# Editing a minibinder against methenyltetrahydrofolate cyclohydrolase

The target is methenyltetrahydrofolate cyclohydrolase from Acidobacteriota, possibly a single domain of it.

Target sequence: MSETAGHDSTDLSATIGSFADLVAEGTPSPGGGSVSAYCGVLAASLGQMVCNLTIGKKKYEQAEGRVIEIRSELERLGHRLRRLIAEDAASFDRVLAAYRLPKETEEQRGERARRIEEAGRGAARTPLETAERSAEVLRLLEELAKIGNQNALSDAAVGGQLAFAAIKGAHYNVAVNLGMLPETEAAELRQRMTGTGEESLARLASLEGLASQG

Starting binder: DEERLARLIYYNAKQILARGSIRDREEAYRRLEEEVDELGEENGVSEDLSFFREMGRDMVDNYLDIQERRLEER

Co-folded model of the target and the binder:
């Protein structure tokens, strides 16, 4: 019998109810960024479920090697997405810490400005990674819909919807931070965001088509 | 507490600035000070808001300085 207790608001070992209650509070964290990363975690878990329902079955013997690789990739992605929940929360702390730095001397003001800029950069890049890792999850779910256990298509499709929600949700948090970046950097992130979004929309449509046929 | 207030101020200021409708620096300062005052009252912190008001002004300065730099690059 496992017990989850005493964890911060971004810890996945906390009960589902406890996390939802924290999100529901009138506090900015955990918020949409943390929730988006968690959707990515659940999508990866559903993909692993599909893998486990496929491996060992004679009907899927020809795909088994690839499905084992996909399971390993989804495990890695799920772990990374779990860490991004905490990193999303930590980005608030870094920004606040930077603004609390002293600004009485020119040297202090210079260091403070650098730390504020660096914290702002992290605030945009963290949700961008959430979106990109979730897009990898979506890509693997689409592949599983093609080669994996066809009796699990609905769970792969649920996973696909959650991965897409993670991507789009995280993109809102990227967008809100782009104005705080130099244009060269903002353009880079915007290009990555657009590319991920376009690819993911196409993959979700493909996955939905496969699930409706099976 | 003051940490909760700081988080709320950062969150709200970021959303206000991201909407991009405020280009006048003095108007932006006023809007952020109003937000600080409102959040302070709502969270039971009515005294010594000076740090939070300064934080709001610094966020405005950082945002608008970046927007000005972007325009110069065009």
């Amino acid at each position: 019998m496992s017990e989850t207790a005493g964890h911060d608001s971004t810890d996945l070992s906390a009960t589902i109810g406890s996390f939802a209650d924290l999100v529901a509070e009138g506090t900015p964290s955990p918020g949409g960024g943390s929730v988006s990363a968690y959707c990515g975690v659940l999508a990866a878990s559903l993909g692993q479920m599909v893998c486990n329902l496929t491996i060992g079955k004679k009907k899927y013997e020809q795909a088994e090697g690839r499905v084992i690789e996909i399971r390993s990739e989804l495990e890695r992605l799920g772990h990374r997405l779990r860490r991004l929940i905490a990193e999303d929360a930590a980005s608030f702390d870094r920004v606040l810490a930077a603004y609390r730095l002293p600004k009485e001397t020119e040297e202090q003001r210079g260091e403070r400005a650098r730390r504020i800029e660096e914290a702002g950069r992290g605030a945009a890049r963290t949700p961008l990674e959430t979106a990109e890792r979730s897009a990898e999850v979506l890509r693997l779910l689409e592949e599983l819909a093609k080669i994996g256990n066809q009796n699990a298509l609905s769970d792969a499709a649920v996973g696909g919807q959650l991965a897409f929600a993670a991507i789009k949700g995280a993109h809102y948090n990227v967008a809100v931070n782009l104005g705080m970046l130099p244009e060269t950097e903002a353009a880079e992130l915007r290009q990555r965001m657009t590319g991920t979004g376009e690819e993911s929309l196409a993959r979700l449509a493909s996955l939905e088509g496969l699930a409706s046929q099976g | 507490d003051e940490e909760r207030l700081a988080r709320l101020i950062y969150y709200n200021a970021k959303q206000i600035l991201a909407r991009g409708s405020i280009r006048d620096r003095e108007e932006a300062y006023r809007r952020l000070e109003e937000e600080v005052d409102e959040l302070g009252e709502e969270n039971g912190v009515s005294e010594d808001l000076s740090f939070f008001r300064e934080m709001g002004r610094d966020m405005v300065d950082n945002y608008l300085d970046i927007q000005e730099r972007r325009l110069e690059e065009r």

All structures and outcomes here are a structural model's predictions, plausible but untested by experiment.

## 1. Position 73

Changing E to N at position 73 leaves predicted binding about level with the parent, the best design so far. In the binder's third helix, E73 only grazes target E183, and N73 makes no lasting contact, so there seems little to lose. The starting design remains the parent.

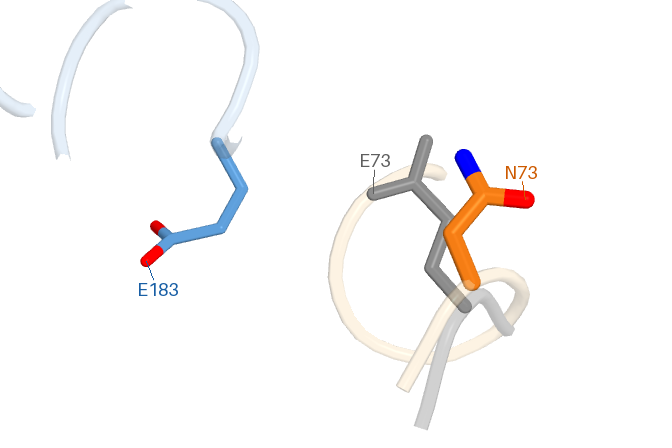
E to N at position 73 beside target E183, with the old side chain gray, the new one orange and target residues blue. These views use one predicted model apiece and draw its polar contacts as dashes; the discussion ignores those that don't recur across predictions.

## 2. Positions 54, 62 and 63

This mutant has E to R at position 54, N to W at 62 and Y to Q at 63. It is a poorer predicted binder and is dropped.

All lie in helix 3. W62 fills space against target Y99, A113, I116, E117 and M180. However, R54 gives up the salt bridge to target K103, and Q63 keeps the tyrosine's contact with target G179 but loses M180. Binder Q67 also loses its hydrogen bond to the G179 backbone. These losses may outweigh the new packing.

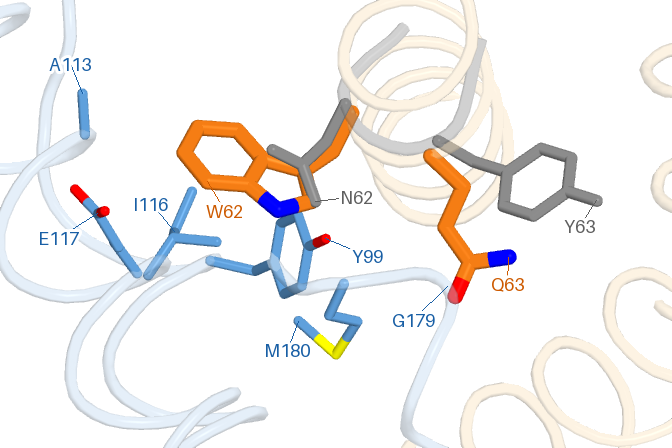
N to W at position 62 and Y to Q at 63, with target Y99, I116, G179 and M180.

## 3. Position 73

With E to T at position 73, the mutant is about as likely to bind, by the model, and the parent stays. Like asparagine, threonine loses the glancing touch on target E183, suggesting that this position contributes little.

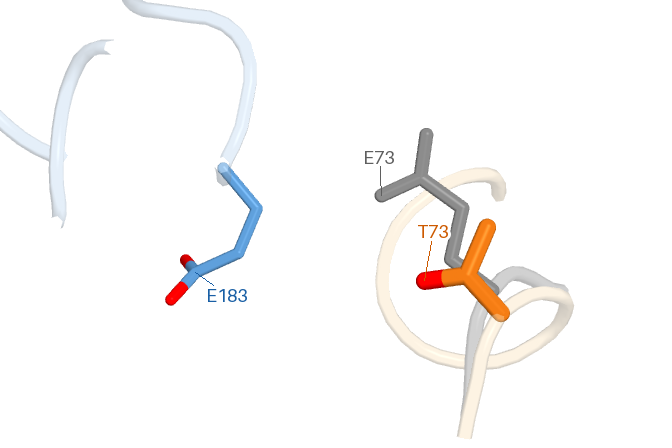
E to T at position 73 near target E183.

## 4. Positions 15, 70 and 73

Combining Q to S at position 15, R to H at 70 and E to A at 73 gives a poorer predicted binder, which is not kept.

Binder R70, in helix 3, forms a salt bridge with target E183 and hydrogen bonds to the L178 and L181 backbone. H70 loses the bridge and the L178 bond, instead bonding to the backbone of L181 and E183 and resting against P182. S15, in helix 1, still skims target V176, and A73 has no stable partner. Position 70 changes most, but its effect is not isolated.

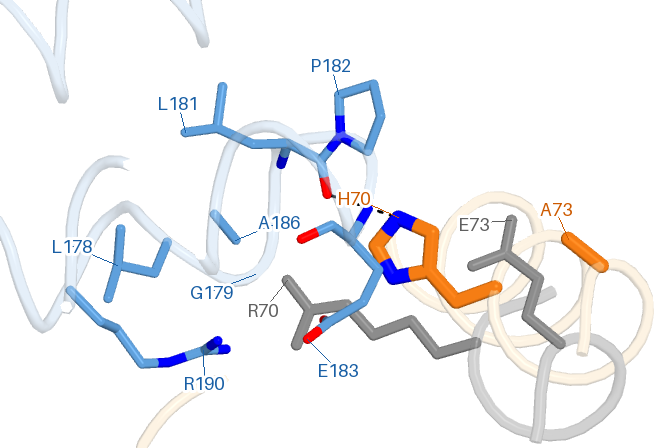
R to H at position 70 and E to A at 73, with target L178, L181, P182 and E183.

## 5. Positions 6, 7 and 63

The edits are A to K at position 6, R to F at 7 and Y to L at 63. By the model, the mutant is far less likely to bind, and it is discarded.

It cannot be placed reliably on the target, so only the parent's contacts offer clues. In helix 1, A6 sits against target L96, while R7 lies on F92 and pairs with D93. In helix 3, Y63 covers target G179 and M180. Disturbing both helices together may be too much.

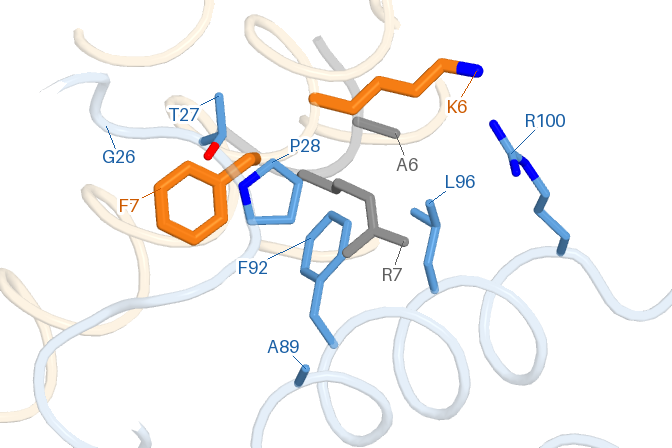
R to F at position 7 and A to K at 6, with target F92, L96 and R100.

## 6. Positions 7, 10 and 70

R to A at position 7, Y to F at 10 and R to N at 70 together leave predicted binding essentially unchanged, so the parent stays.

A7 loses the bridge to target D93 but touches P28 and F92. In the same helix, F10 preserves the ring packing against target F92 and V95, suggesting that the hydroxyl is dispensable. N70 makes the contacts H70 made, while binder R74 takes over the bridge to target E183. That may compensate, but neither original arginine appears essential.

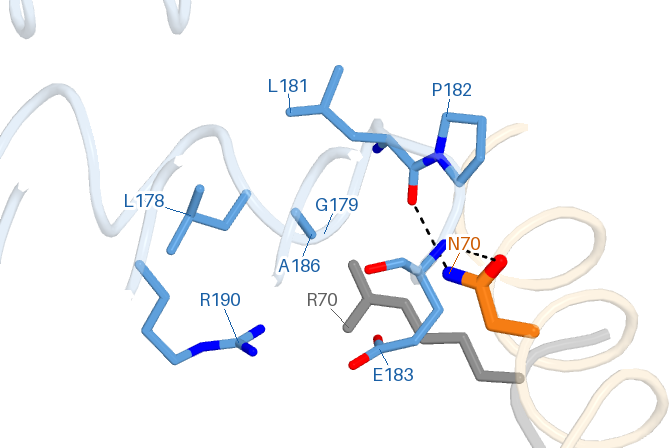
R to N at position 70, with target L178, L181, P182 and E183.

## 7. Position 55

A single edit, M to L at position 55, yields a better predicted binder, which becomes the parent.

From helix 3, methionine contacts target L96, whereas leucine reaches both L96 and Y99. Neighboring binder E54 also settles against target K103. Leucine is branched and less flexible than methionine, and its shape probably suits this hydrophobic patch on the target helix.

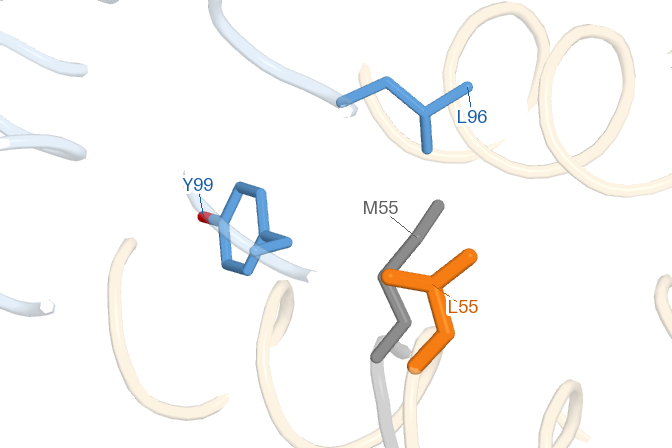
M to L at position 55, with target L96 and Y99.

## 8. Positions 8, 10, 18 and 58

This mutant carries L to N at position 8, Y to A at 10, A to V at 18 and D to Q at 58. It is a much poorer predicted binder and is set aside.

In helix 1, N8 loosens leucine's hold on target P28, A10 is too short to cover F92 and V95, and V18 shifts from target V176 to G179 and M180. In helix 3, Q58 stays against target Y99 but trades salt bridges with K103 and R112 for a hydrogen bond to R112. Lost hydrophobic packing and lost charge pairing could both contribute.

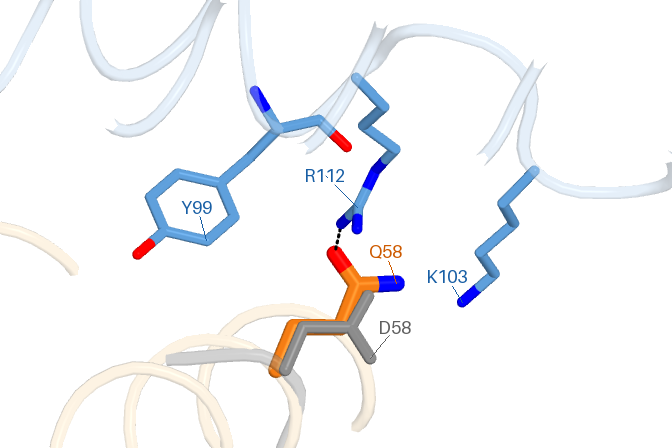
D to Q at position 58, with target Y99, K103 and R112.

## 9. Positions 54, 55 and 63

With E to K at position 54, L to R at 55 and Y to L at 63, the mutant is much less likely to bind, by the model. The parent stays.

No trustworthy bound structure emerges. In the parent's arrangement, K54 would face the like charge of target K103, and R55 would bring charge to the hydrophobic L96 and Y99 patch. L63 again removes the ring over target G179 and M180. Any of these could be responsible.

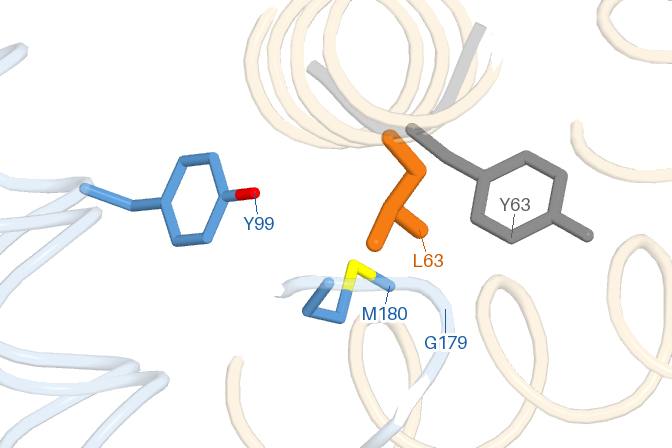
Y to L at position 63, overlaid on the parent's pose, with target Y99, G179 and M180.

## 10. Position 3

Changing E to Y at position 3 makes a poorer predicted binder, and the edit is dropped.

At the start of helix 1, E3 pairs with target R100, though it lies near the like-charged D93. Tyrosine gives up that bridge to lie against target F92, D93 and L96 and hydrogen-bond to D93. Meanwhile, binder R7 loses its bridge to D93, and binder Y11 leaves F92. The ring seems to gain its contacts by unsettling its neighbors.

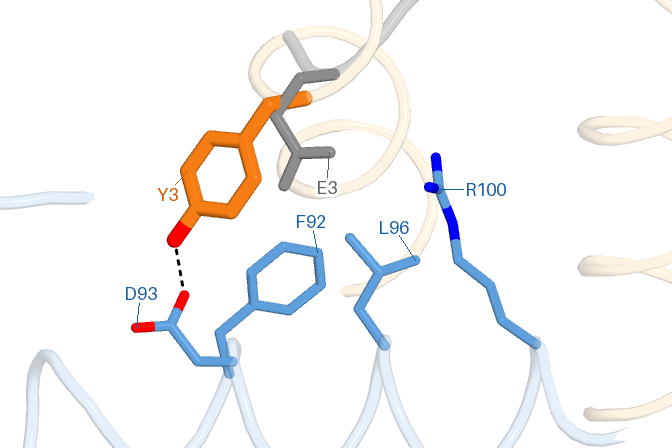
E to Y at position 3, with target F92, D93, L96 and R100.

## 11. Positions 14, 20 and 33

K to R at position 14, G to S at 20 and E to L at 33 produce no clear change in predicted binding, and none is kept.

R14, in helix 1, retains lysine's contact with target V176 and extends to F92. Both side chains have a long nonpolar stem that can rest on valine. Binder positions 20, in a loop, and 33, in helix 2, have no regular target partner before or after.

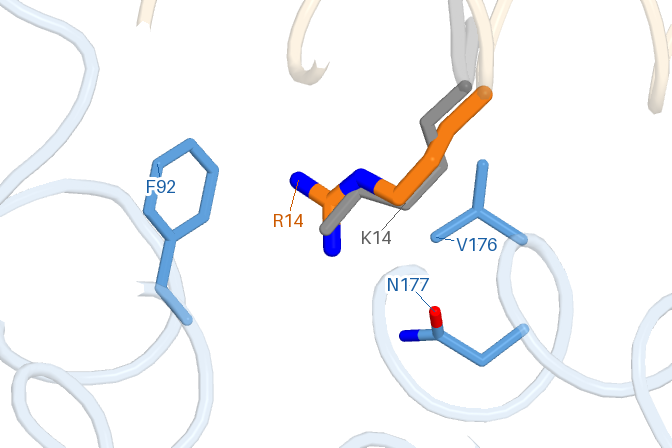
K to R at position 14, with target F92, V176 and N177.

## 12. Positions 3, 7, 51 and 55

The edits are E to A at position 3, R to M at 7, F to T at 51 and L to I at 55. By the model, this mutant is less likely to bind, so the parent stands.

A3 and M7 give up the bridges to target R100 and D93, although M7 spreads onto P28 and S29. In helix 3, T51 loses a faint contact with R100. I55 leaves target L96 and only brushes Y99 and R100, hinting that side-chain shape matters here, though the other edits cloud the comparison.

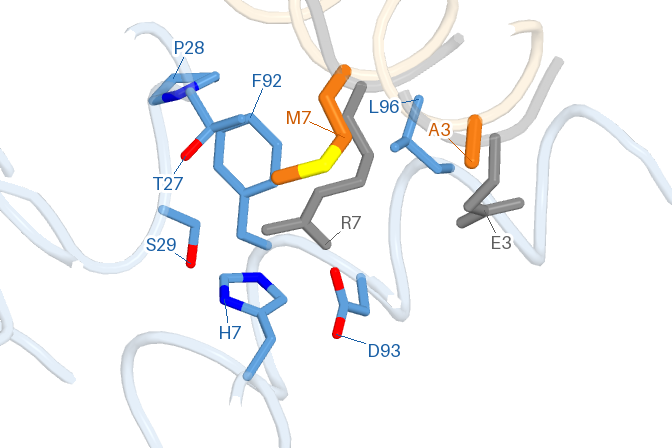
R to M at position 7 and E to A at 3, with target P28, F92, D93 and L96.

## 13. Positions 4, 6, 67 and 74

A poorer predicted binder results from R to S at position 4, A to E at 6, Q to N at 67 and R to Q at 74. These edits are discarded.

In helix 1, S4 loses light contact with target G26 and T27, while E6 exchanges packing against L96 for a bridge to R100. N67, shorter than glutamine, no longer bonds to the target's G179 backbone. At the binder's tail, Q74 loses the parent's bridge to target E183. The new charge pair apparently cannot offset these losses.

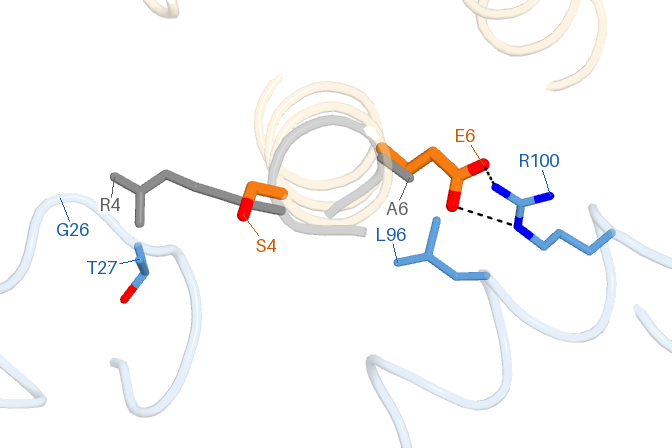
A to E at position 6 and R to S at 4, with target G26, T27, L96 and R100.

## 14. Positions 14, 52 and 62

This mutant has K to L at position 14, F to P at 52 and N to R at 62. It is more likely to bind, by the model, and becomes the parent.

L14 keeps the contact with target V176 using a wholly nonpolar side chain. R62 gives up asparagine's packing and hydrogen bond with target Y99, stretching instead to I116 and M180. Position 52, early in helix 3, stays clear of the target. Elsewhere, binder E2 pairs with target R100, F51 reaches Y99 and I66 reaches L181. Broader packing may explain the gain, but no edit can be credited alone.

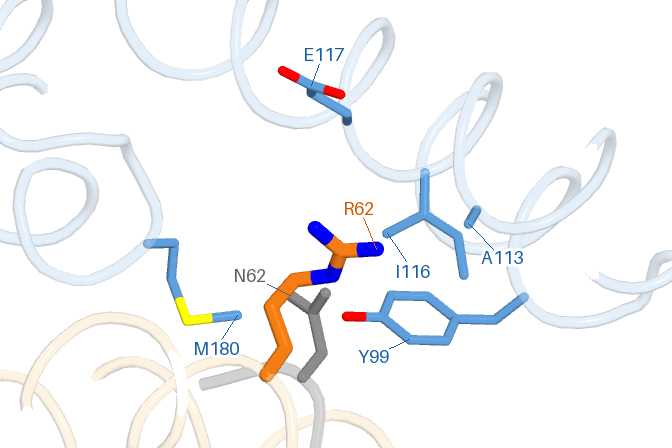
N to R at position 62, with target Y99, I116 and M180.

## 15. Positions 10, 11 and 73

Y to N at position 10, Y to W at 11 and E to Q at 73 make a far poorer predicted binder, and the parent is retained.

The model finds no dependable placement. In the parent, Y10 covers target F92, V95 and L96, and Y11 rests on P28. A small polar N10 would probably leave that patch exposed, while W11 might crowd the loop. Position 73 has tolerated earlier edits and is the least likely cause.

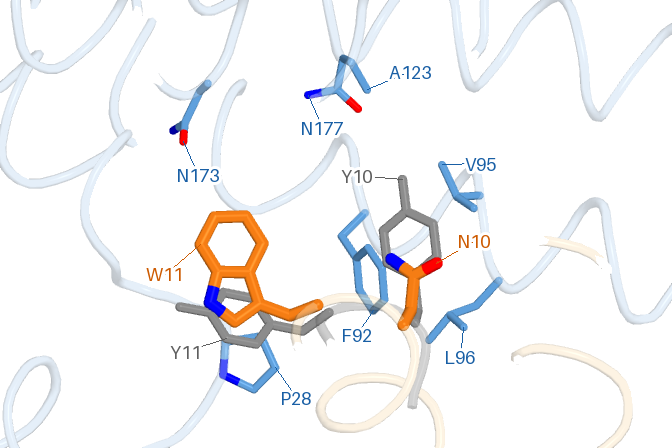
Y to N at position 10 and Y to W at 11, with target P28, F92, V95 and L96.

## 16. Positions 7, 51, 66 and 73

With R to N at position 7, F to E at 51, I to V at 66 and E to D at 73, the model rates the mutant far less likely to bind. It is dropped.

N7 still contacts target F92 and L96 and adds P28, but loses the D93 bridge. In helix 3, E51 leaves target Y99 and scarcely reaches R100, the shorter V66 keeps M180 but loses L181, and D73 has no partner. Binder E2 also loses its R100 bridge. Since the D93 bridge was dispensable in mutant 6, thinner packing along helix 3 is a plausible contributor.

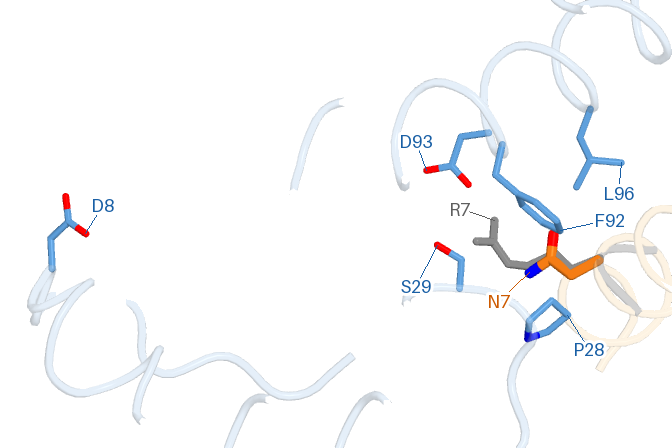
R to N at position 7, with target P28, F92, D93 and L96.

## 17. Positions 10, 51, 58 and 70

The edits are Y to Q at position 10, F to I at 51, D to K at 58 and R to I at 70. The result is a much poorer predicted binder, which is not kept.

Without a credible bound structure, explanations rest on the parent. Q10 and I51 remove rings that lie against target F92 and Y99, respectively. K58 would put positive charge beside target K103 and R112, and the side chain of I70 cannot hydrogen-bond to the backbone of target L178 or L181.

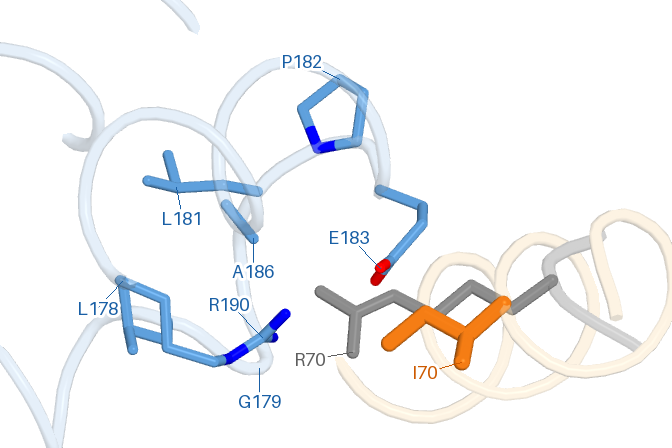
R to I at position 70, overlaid on the parent's pose, with target L178, L181 and E183.

## 18. Positions 4, 41, 50 and 56

R to K at position 4, E to R at 41, S to R at 50 and G to A at 56 give a better predicted binder, and all are carried forward.

K4, like arginine, only skims target G26. R41 in helix 2 and R50 and A56 in helix 3 make no lasting target contact. Elsewhere, binder M59 gains packing against target M180 and R62 bonds to its backbone, while E54 loses the K103 bridge. The edited residues' own contacts do not explain the gain. Alanine favors helices more than glycine does, so a steadier helix 3 is one possibility.

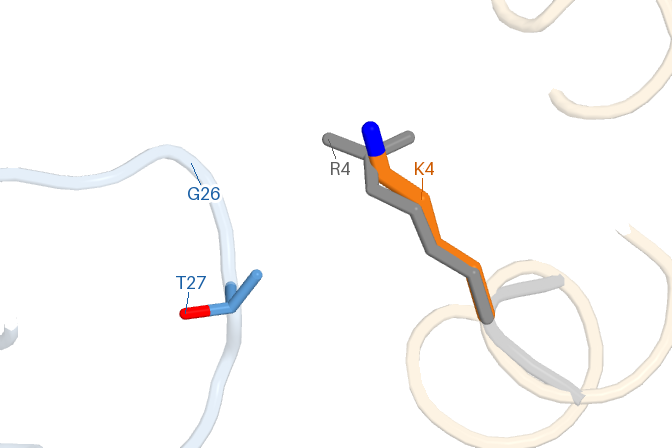
R to K at position 4, with target G26 and T27.

## What this target wants from a binder

Mutant 18 is the best design overall. It is a far better predicted binder than the start, with a confidently modelled interface, and combines the edits of mutants 7, 14 and 18.

Final binder: DEEKLARLIYYNALQILARGSIRDREEAYRRLEEEVDELGRENGVSEDLRFPRELARDMVDRYLDIQERRLEER

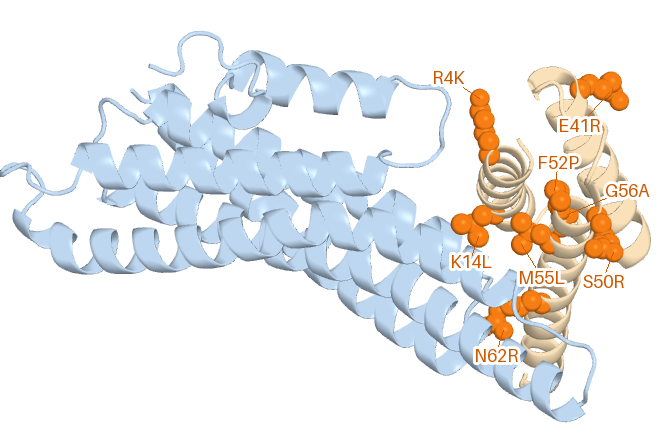
The final complex, with the target pale blue, the binder pale orange and side chains that differ from the start as orange spheres.

The predictions favor two helices with well-fitted hydrophobic faces. In helix 1, they favor an aromatic ring at position 10 over target F92, V95 and L96, with binder L8 and Y11 against P28, and L14 and A18 against V176. In helix 3, leucine at 55, against target L96 and Y99, is the only gain traced to a single edit. Binder F51 and M59 also cover Y99, while R62, Y63 and I66 pack against the target loop around M180.

Around this core, the favored design places acidic residues at positions 2 and 3 near target R100, and at 58 near K103 and R112. Binder Q67 and R70 donate hydrogen bonds to the target loop's backbone. Position 73 appears tolerant, and 7 and 70 can accept some changes.

The predictions disfavor tyrosine at position 3. With less certainty, since the edits came in groups, they also disfavor losing the ring at 10, 51 or 63, shortening 66 or 67, and placing positive charge at 54, 55 or 58.